The binder, a nanobody, covers a surface of a bacterial carrier domain-containing protein where short stretches of helix meet loops. Aromatic and aliphatic side chains lie there among polar and charged ones. All structures and outcomes described here come from computational modelling and may not match real binding.

Target sequence: MRLAALPLTPNGKLDRKALPAPDDSAASSQPFEAPCGEVEERLARIWSELLDLPRVGRHDDFFALGGHSLLAVRLIERMRHEDLHADVASIFTAVSLAELARATTRLKEILL

Starting binder: EVQLVESGGGLVQAGGSLRLSCVASGINSNLERMAWYRQPPGNERDWVATIVRDMTAYADSVKGRFTVSRDNAKNTLYLQMNSLEPEDTATYYCWDVLRRIWGQGTLVTVSS

Residues are numbered sequentially along each chain, not by an antibody scheme. Each variant is built on and compared with the reference, the best design so far.

## Variant 1: V52->L, D54->F

In the binder's CDR2, V52 rests against target F63, while D54 has no lasting contact. Do V52->L and D54->F strengthen the hold on the target?

Prediction: No, binding gets weaker. L52 still meets F63 and F54 finds no partner. Binder R53 loses its hydrogen bond to target G67, and binder M55 leaves target A72. Either edit might have disturbed the loop.

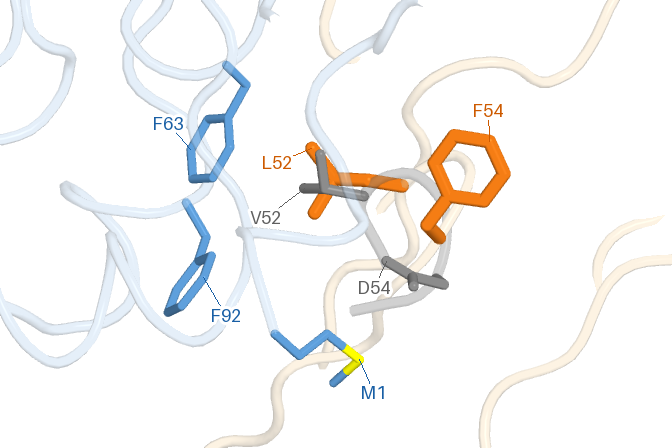
V52->L and D54->F near target F63 and F92, with old side chains gray, new ones orange and target residues blue. Only one of the repeated predictions is pictured each time, with dashes for its possible hydrogen bonds; a bond that most other predictions lack is treated as absent in the text.

## Variant 2: R53->Y

Binder R53, in CDR2, hydrogen-bonds to the backbone of target F63 and G67. True or false: R53->Y binds less tightly than the reference?

Prediction: False; binding is roughly equal. Y53 lies against F63, and this packing may make up for the lost hydrogen bonds. The reference stays.

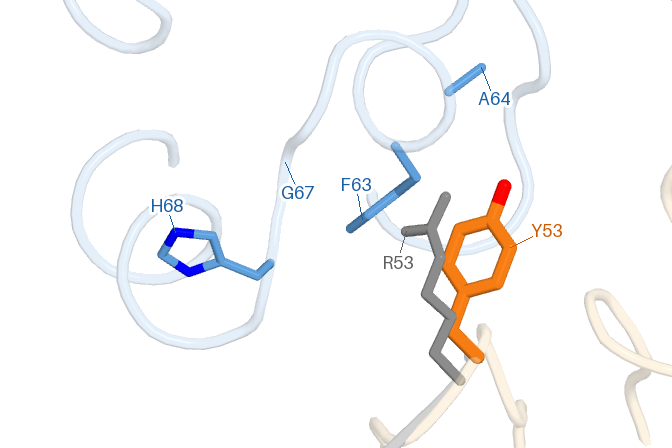
R53->Y with target F63, A64, G67 and H68.

## Variant 3: V97->T

Binder V97, in CDR3, sits against target T93. How does V97->T stack up against the reference?

Prediction: Behind it on binding. T97 still touches T93, though binder M55 loses target A72. Threonine swaps a methyl group for a hydroxyl, which may be costly to bury here.

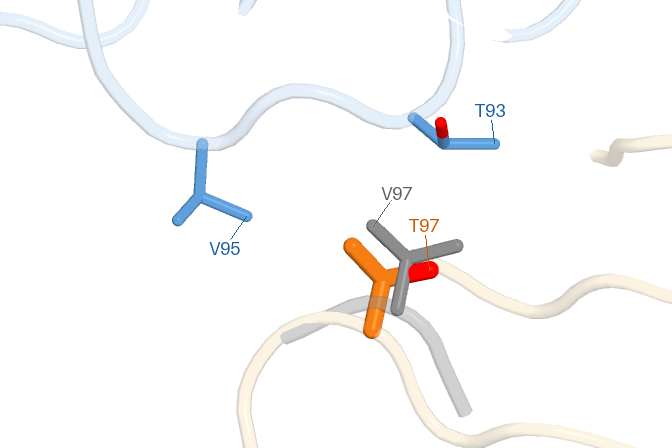
V97->T with target T93 and V95.

## Variant 4: M55->W

Binder M55, in CDR2, nestles among target F63, H68, S69, A72 and F92. What does M55->W mean for binding?

Prediction: Reduced binding. Of those partners, W55 keeps only S69. A rigid double ring probably cannot follow the contours that flexible methionine fits.

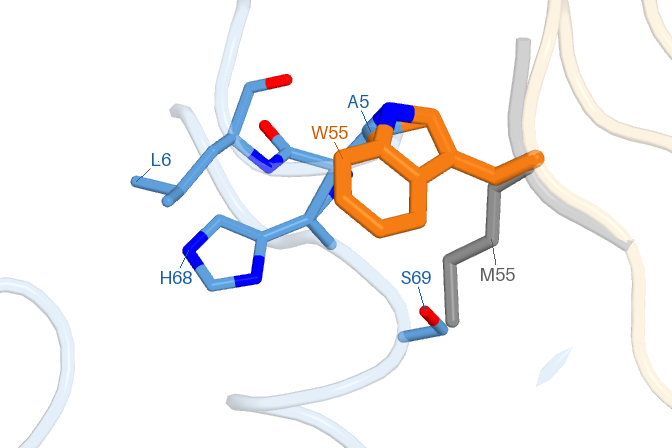
M55->W with target H68 and S69.

## Variant 5: A57->N

Binder A57, in CDR2, touches the ring of target F92. Should A57->N go forward into affinity maturation?

Prediction: No; it seems to undermine binding. N57 still reaches F92, but a polar amide is probably a poor partner for this nonpolar surface.

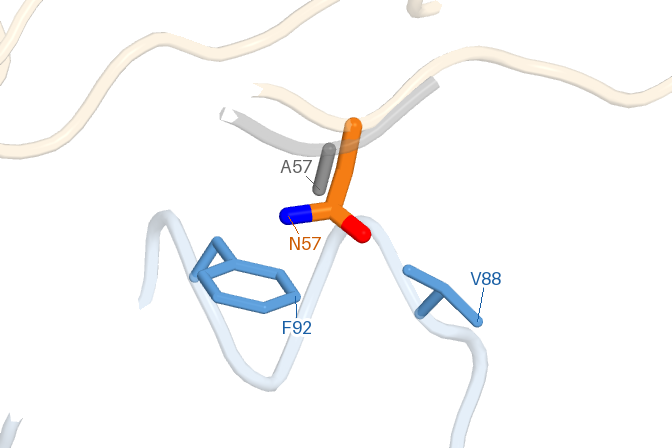
A57->N with target V88 and F92.

## Variant 6: E32->G, V52->I

Binder E32, in CDR1, has no stable contact, and V52 leans on target F63. Do E32->G and V52->I tighten the binder's grip?

Prediction: Yes, they strengthen binding, and this becomes the reference. G32 grazes target P22 and I52 keeps F63. Binder L98 gains target V95, while binder M55 loses target A72. Removing an acid near target D23 and D24 may help, as may isoleucine's extra bulk, but the two effects cannot be separated.

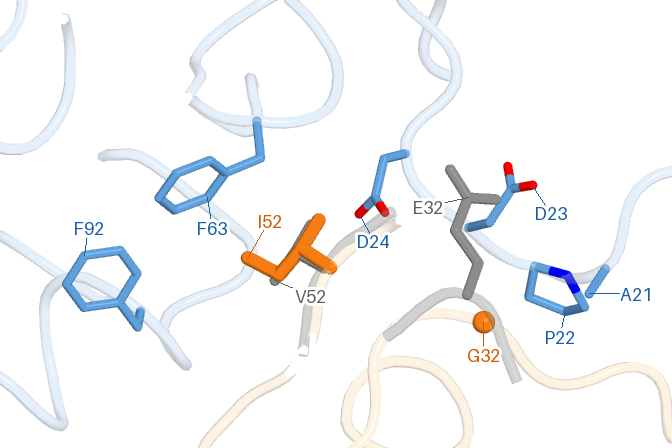
V52->I and E32->G with target P22, D23, D24, F63 and F92.

## Variant 7: M55->H

Binder M55 now touches target F63, H68, S69 and F92. True or false: M55->H loosens binding relative to the reference?

Prediction: True, and by a large margin. The model cannot place the binder reliably. Histidine, like tryptophan, puts a stiff ring here, and its polarity may further clash with the two phenylalanines.

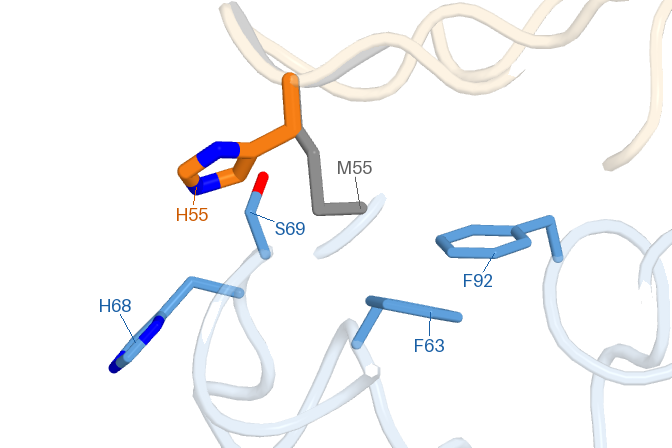
M55->H with target F63, H68, S69 and F92.

## Variant 8: N28->D, G32->M, R99->I

In the binder's CDR1, N28 has no regular partner and G32 brushes target P22; R99 in CDR3 lies against P22 too. How does the variant with N28->D, G32->M and R99->I compare with the reference?

Prediction: It falls behind on binding. The binder shifts, and none of the new residues holds a contact. Binder R53 loses target G67, and binder L98 loses target V95. A more negative binder may suit the acidic loop beside P22 less well.

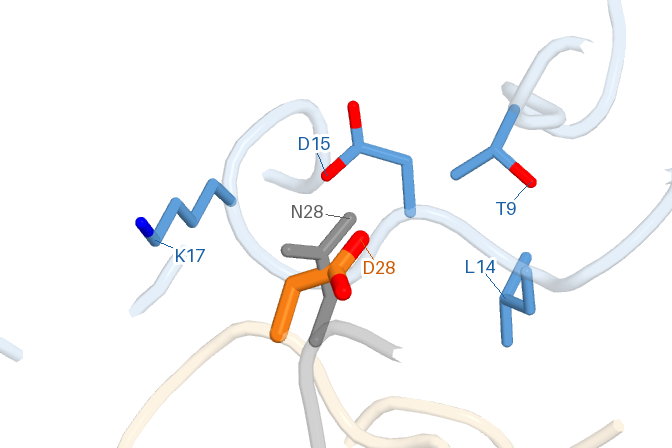
N28->D with target T9, L14, D15 and K17.

## Variant 9: N28->K, R33->F, R99->K

Binder R33, in CDR1, forms salt bridges with target D24 and D61, touches F63 and hydrogen-bonds to the A94 backbone. Binder N28 is free, and R99 meets target P22. What do N28->K, R33->F and R99->K do to binding?

Prediction: Greatly reduced binding, with no trustworthy placement. Phenylalanine cannot supply arginine's charge or hydrogen bonds, a plausible cause, though the lysines may contribute.

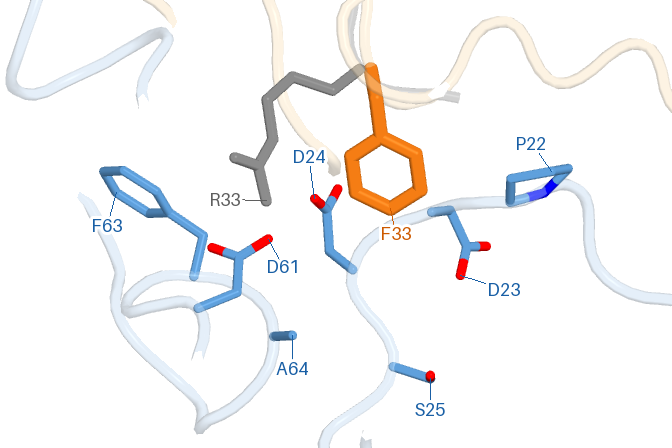
R33->F with target D24, D61 and F63.

## Variant 10: A57->M, V97->I, R99->M

Binder A57, V97 and R99 rest on target F92, T93 and P22, respectively. Should A57->M, V97->I and R99->M be carried forward?

Prediction: No; they seem to undermine binding severely. No dependable complex emerges. Larger side chains at 57 and 97 may crowd the target helix, and position 99 loses its charge.

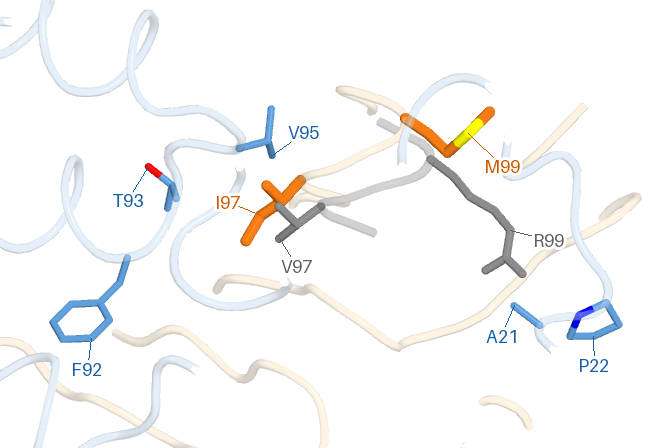
V97->I and R99->M with target P22, F92, T93 and V95.

## Variant 11: V97->P

Binder V97 still has target T93 as its partner. Does V97->P strengthen the hold on the target?

Prediction: Yes, binding improves, making this the reference. P97 touches both T93 and V95 of the target. Binder T50 gains a hydrogen bond to T93, and binder I52 takes over from M55 against target F92. Proline's compact, nonpolar ring may fix CDR3 in a shape that fits.

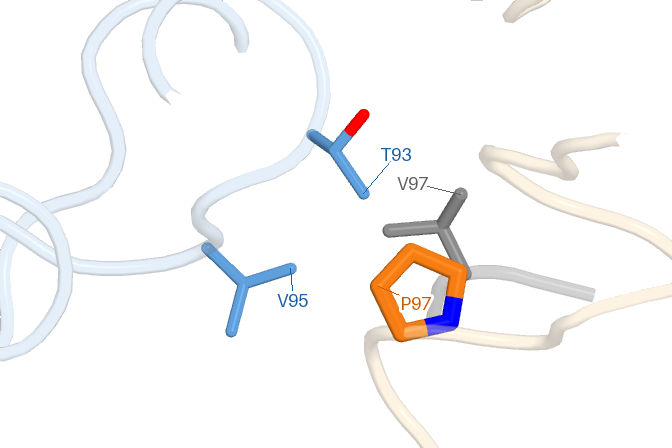
V97->P with target T93 and V95.

## Variant 12: A35->H, P97->I, L98->A

Binder A35, in CDR1, makes no consistent contact. In CDR3, P97 meets target T93 and V95, and L98 also meets V95. True or false: A35->H, P97->I and L98->A together weaken binding?

Prediction: True; it is far weaker, and the binder's position is uncertain. Losing the proline while adding bulk at 35 could spoil the fit around T93.

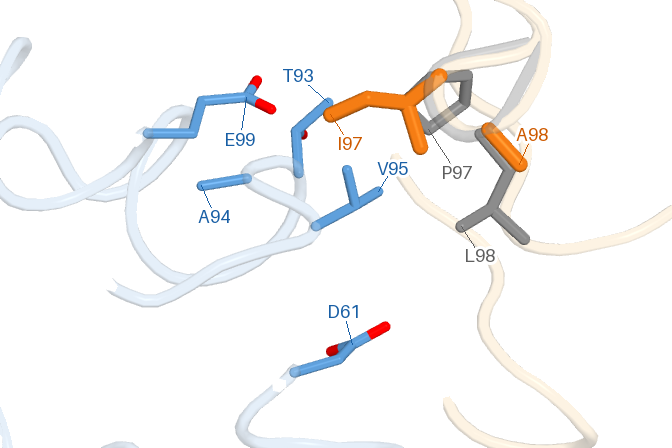
P97->I and L98->A with target T93, A94 and V95.

## Variant 13: R100->I

Binder R100, in CDR3, forms a salt bridge with target E99 but also lies near positively charged target R102. How does R100->I measure up to the reference?

Prediction: Behind it on binding. I100 makes no lasting contact and the binder moves. The attraction to E99 apparently outweighs the repulsion from R102.

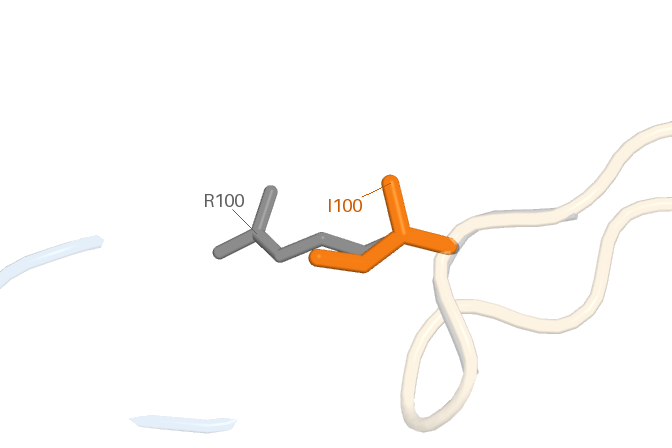
R100->I, with no target residue near enough to draw.

## Variant 14: R33->H, P97->M, R100->K

Binder R33 pairs with target D61, touches F63 and T93, and bonds to the A94 backbone. Binder P97 meets target T93 and V95, and R100 pairs with target E99 near R102. What follows for binding from R33->H, P97->M and R100->K?

Prediction: Sharply reduced binding, without a credible binding position. Short, mostly neutral histidine probably cannot replace R33, but the other edits may share the cost.

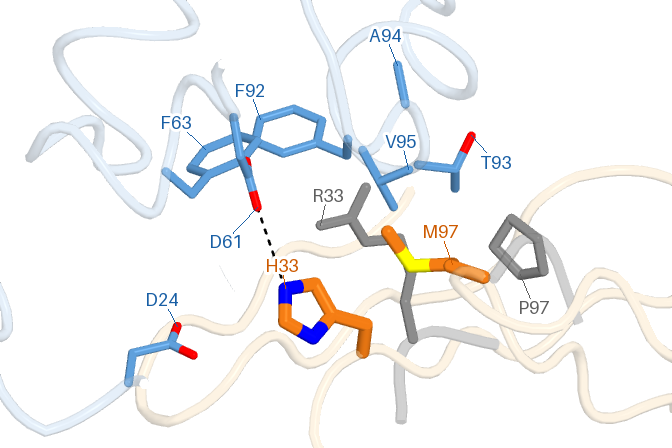
R33->H and P97->M with target D61, F63, T93 and V95.

## Variant 15: T50->Y, R53->H, R100->E

Binder T50, in CDR2, touches target F92 and hydrogen-bonds to T93. Binder R53 holds the backbone of target F63 and G67, and R100 pairs with target E99. Should T50->Y, R53->H and R100->E be kept?

Prediction: No; binding seems to suffer badly, and the model settles on no clear arrangement. Tyrosine may be too large at 50, and E100 would face a like charge in target E99.

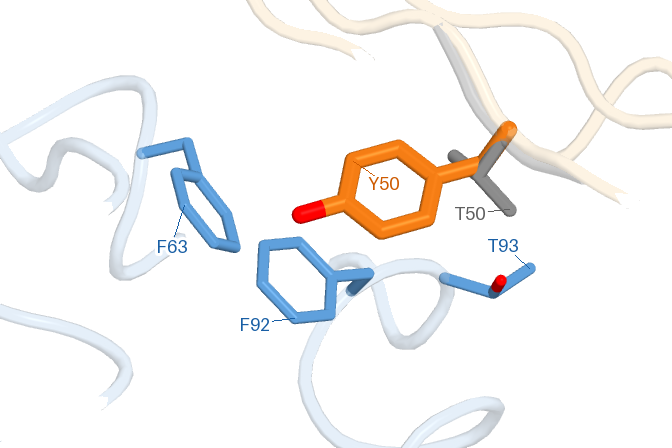
T50->Y with target F63, F92 and T93.

## Variant 16: R53->S

Binder R53 donates hydrogen bonds to the target backbone at F63 and G67. Does R53->S improve the hold on the target?

Prediction: No, binding weakens. S53 has no steady partner. Unlike tyrosine, serine seems too short to offer packing in exchange for the lost bonds.

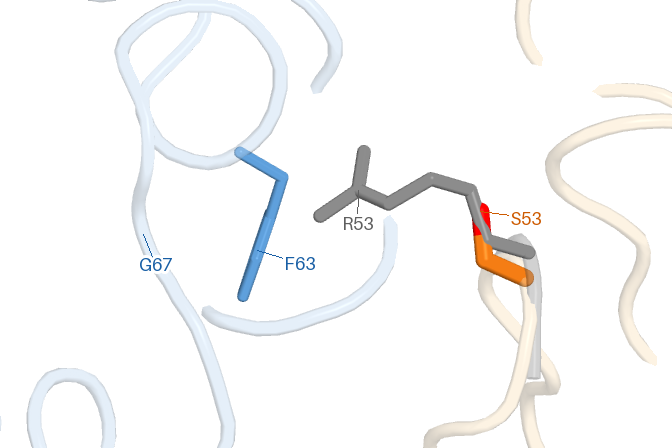
R53->S with target F63 and G67.

## Variant 17: R33->W, A57->M, P97->V

Binder R33 engages target D61, F63, T93 and A94. Binder A57 touches target F92, and P97 touches target T93 and V95. True or false: R33->W, A57->M and P97->V give looser binding than the reference?

Prediction: True, much looser, with no reliable placement. Valine at 97 was workable earlier, so suspicion falls more on the lost salt bridge or the long side chain at 57.

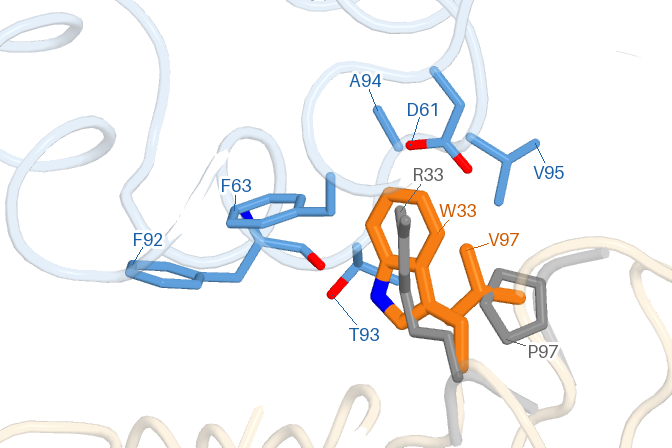
R33->W and P97->V with target D61, F63, T93 and V95.

## Variant 18: A35->V, A57->V, L98->N

Binder A35 lacks a steady contact, A57 sits on target F92, and L98 on target V95. How does the variant with A35->V, A57->V and L98->N fare against the reference?

Prediction: Ahead of it on binding, so it becomes the reference. V35 reaches target T93, V57 keeps F92, and N98 lightly brushes S25 and V95. Binder M55 regains F92, while I52 loses F92, R33 loses F63 and T50 loses its bond to T93. The valines may fill small gaps along the helix, though no edit is tested alone.

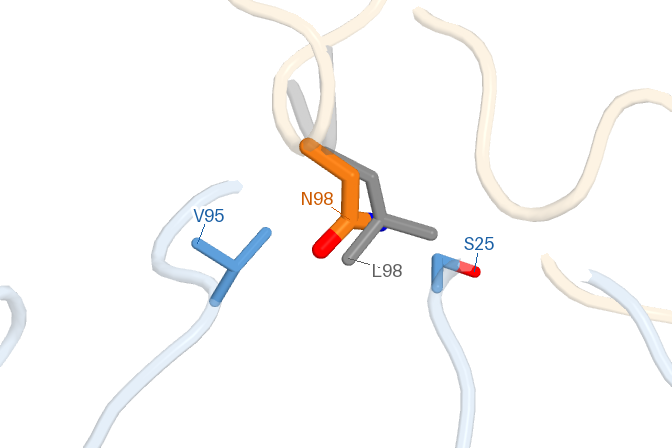
L98->N with target S25 and V95.

## Variant 19: R99->P, R100->G

Binder R99 now forms a salt bridge with target D24, while R100 lies near target R102 without its former bridge. What is the effect of R99->P and R100->G on binding?

Prediction: Reduced binding. Neither new residue holds a contact, and the binder shifts. Binder L31 finds target A64 and binder W95 finds target T93, but these apparently do not offset the lost salt bridge and a possibly reshaped CDR3.

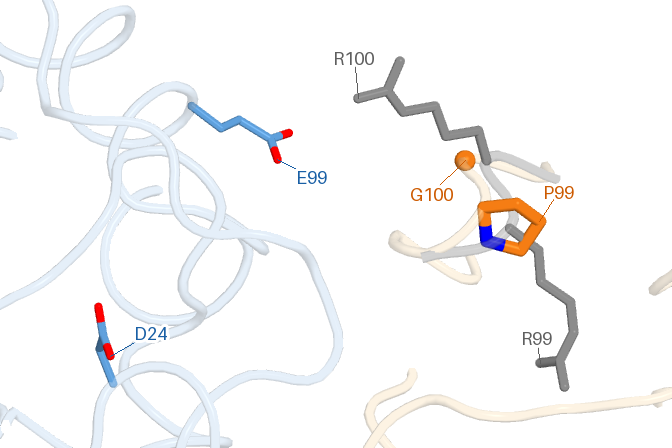
R99->P and R100->G with target D24 and E99.

## What the target asks of a binder

The best design is variant 18, carrying E32->G, A35->V, V52->I, A57->V, V97->P and L98->N. Its interface is modelled with confidence, and it is predicted to bind far better than the starting binder.

Final binder: EVQLVESGGGLVQAGGSLRLSCVASGINSNLGRMVWYRQPPGNERDWVATIIRDMTVYADSVKGRFTVSRDNAKNTLYLQMNSLEPEDTATYYCWDPNRRIWGQGTLVTVSS

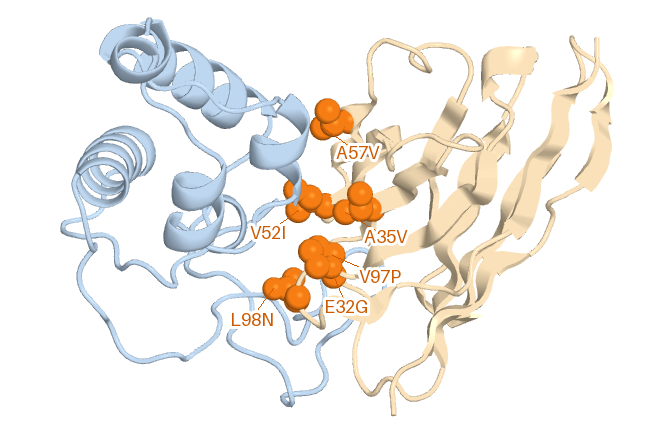
The final complex, with the target pale blue, the binder pale orange and side chains that differ from the start as orange spheres.

The predictions favor close nonpolar packing over target F63 and F92. Binder I52 covers F63, T50 and V57 cover F92, and flexible M55 spans both. Alongside, framework W47, never edited, covers target V88 and A89, while binder V35 and P97 meet target T93 and V95. Proline at 97 is the only improvement traced to a single edit.

Around this core, the predictions favor arginines: binder R33 for target D61 and the T93 and A94 backbone, and binder R99 for target D24. Every variant replacing either does worse, though always with other edits present. Binder position 53 seems to need reach, from arginine or tyrosine. R100 is preferred to isoleucine, although its salt bridge is absent from the final model.

The predictions argue against rings at binder position 55, polar threonine at 97, asparagine at 57 and serine at 53. Less certainly, they discourage bulky side chains at 35, 50 and 57.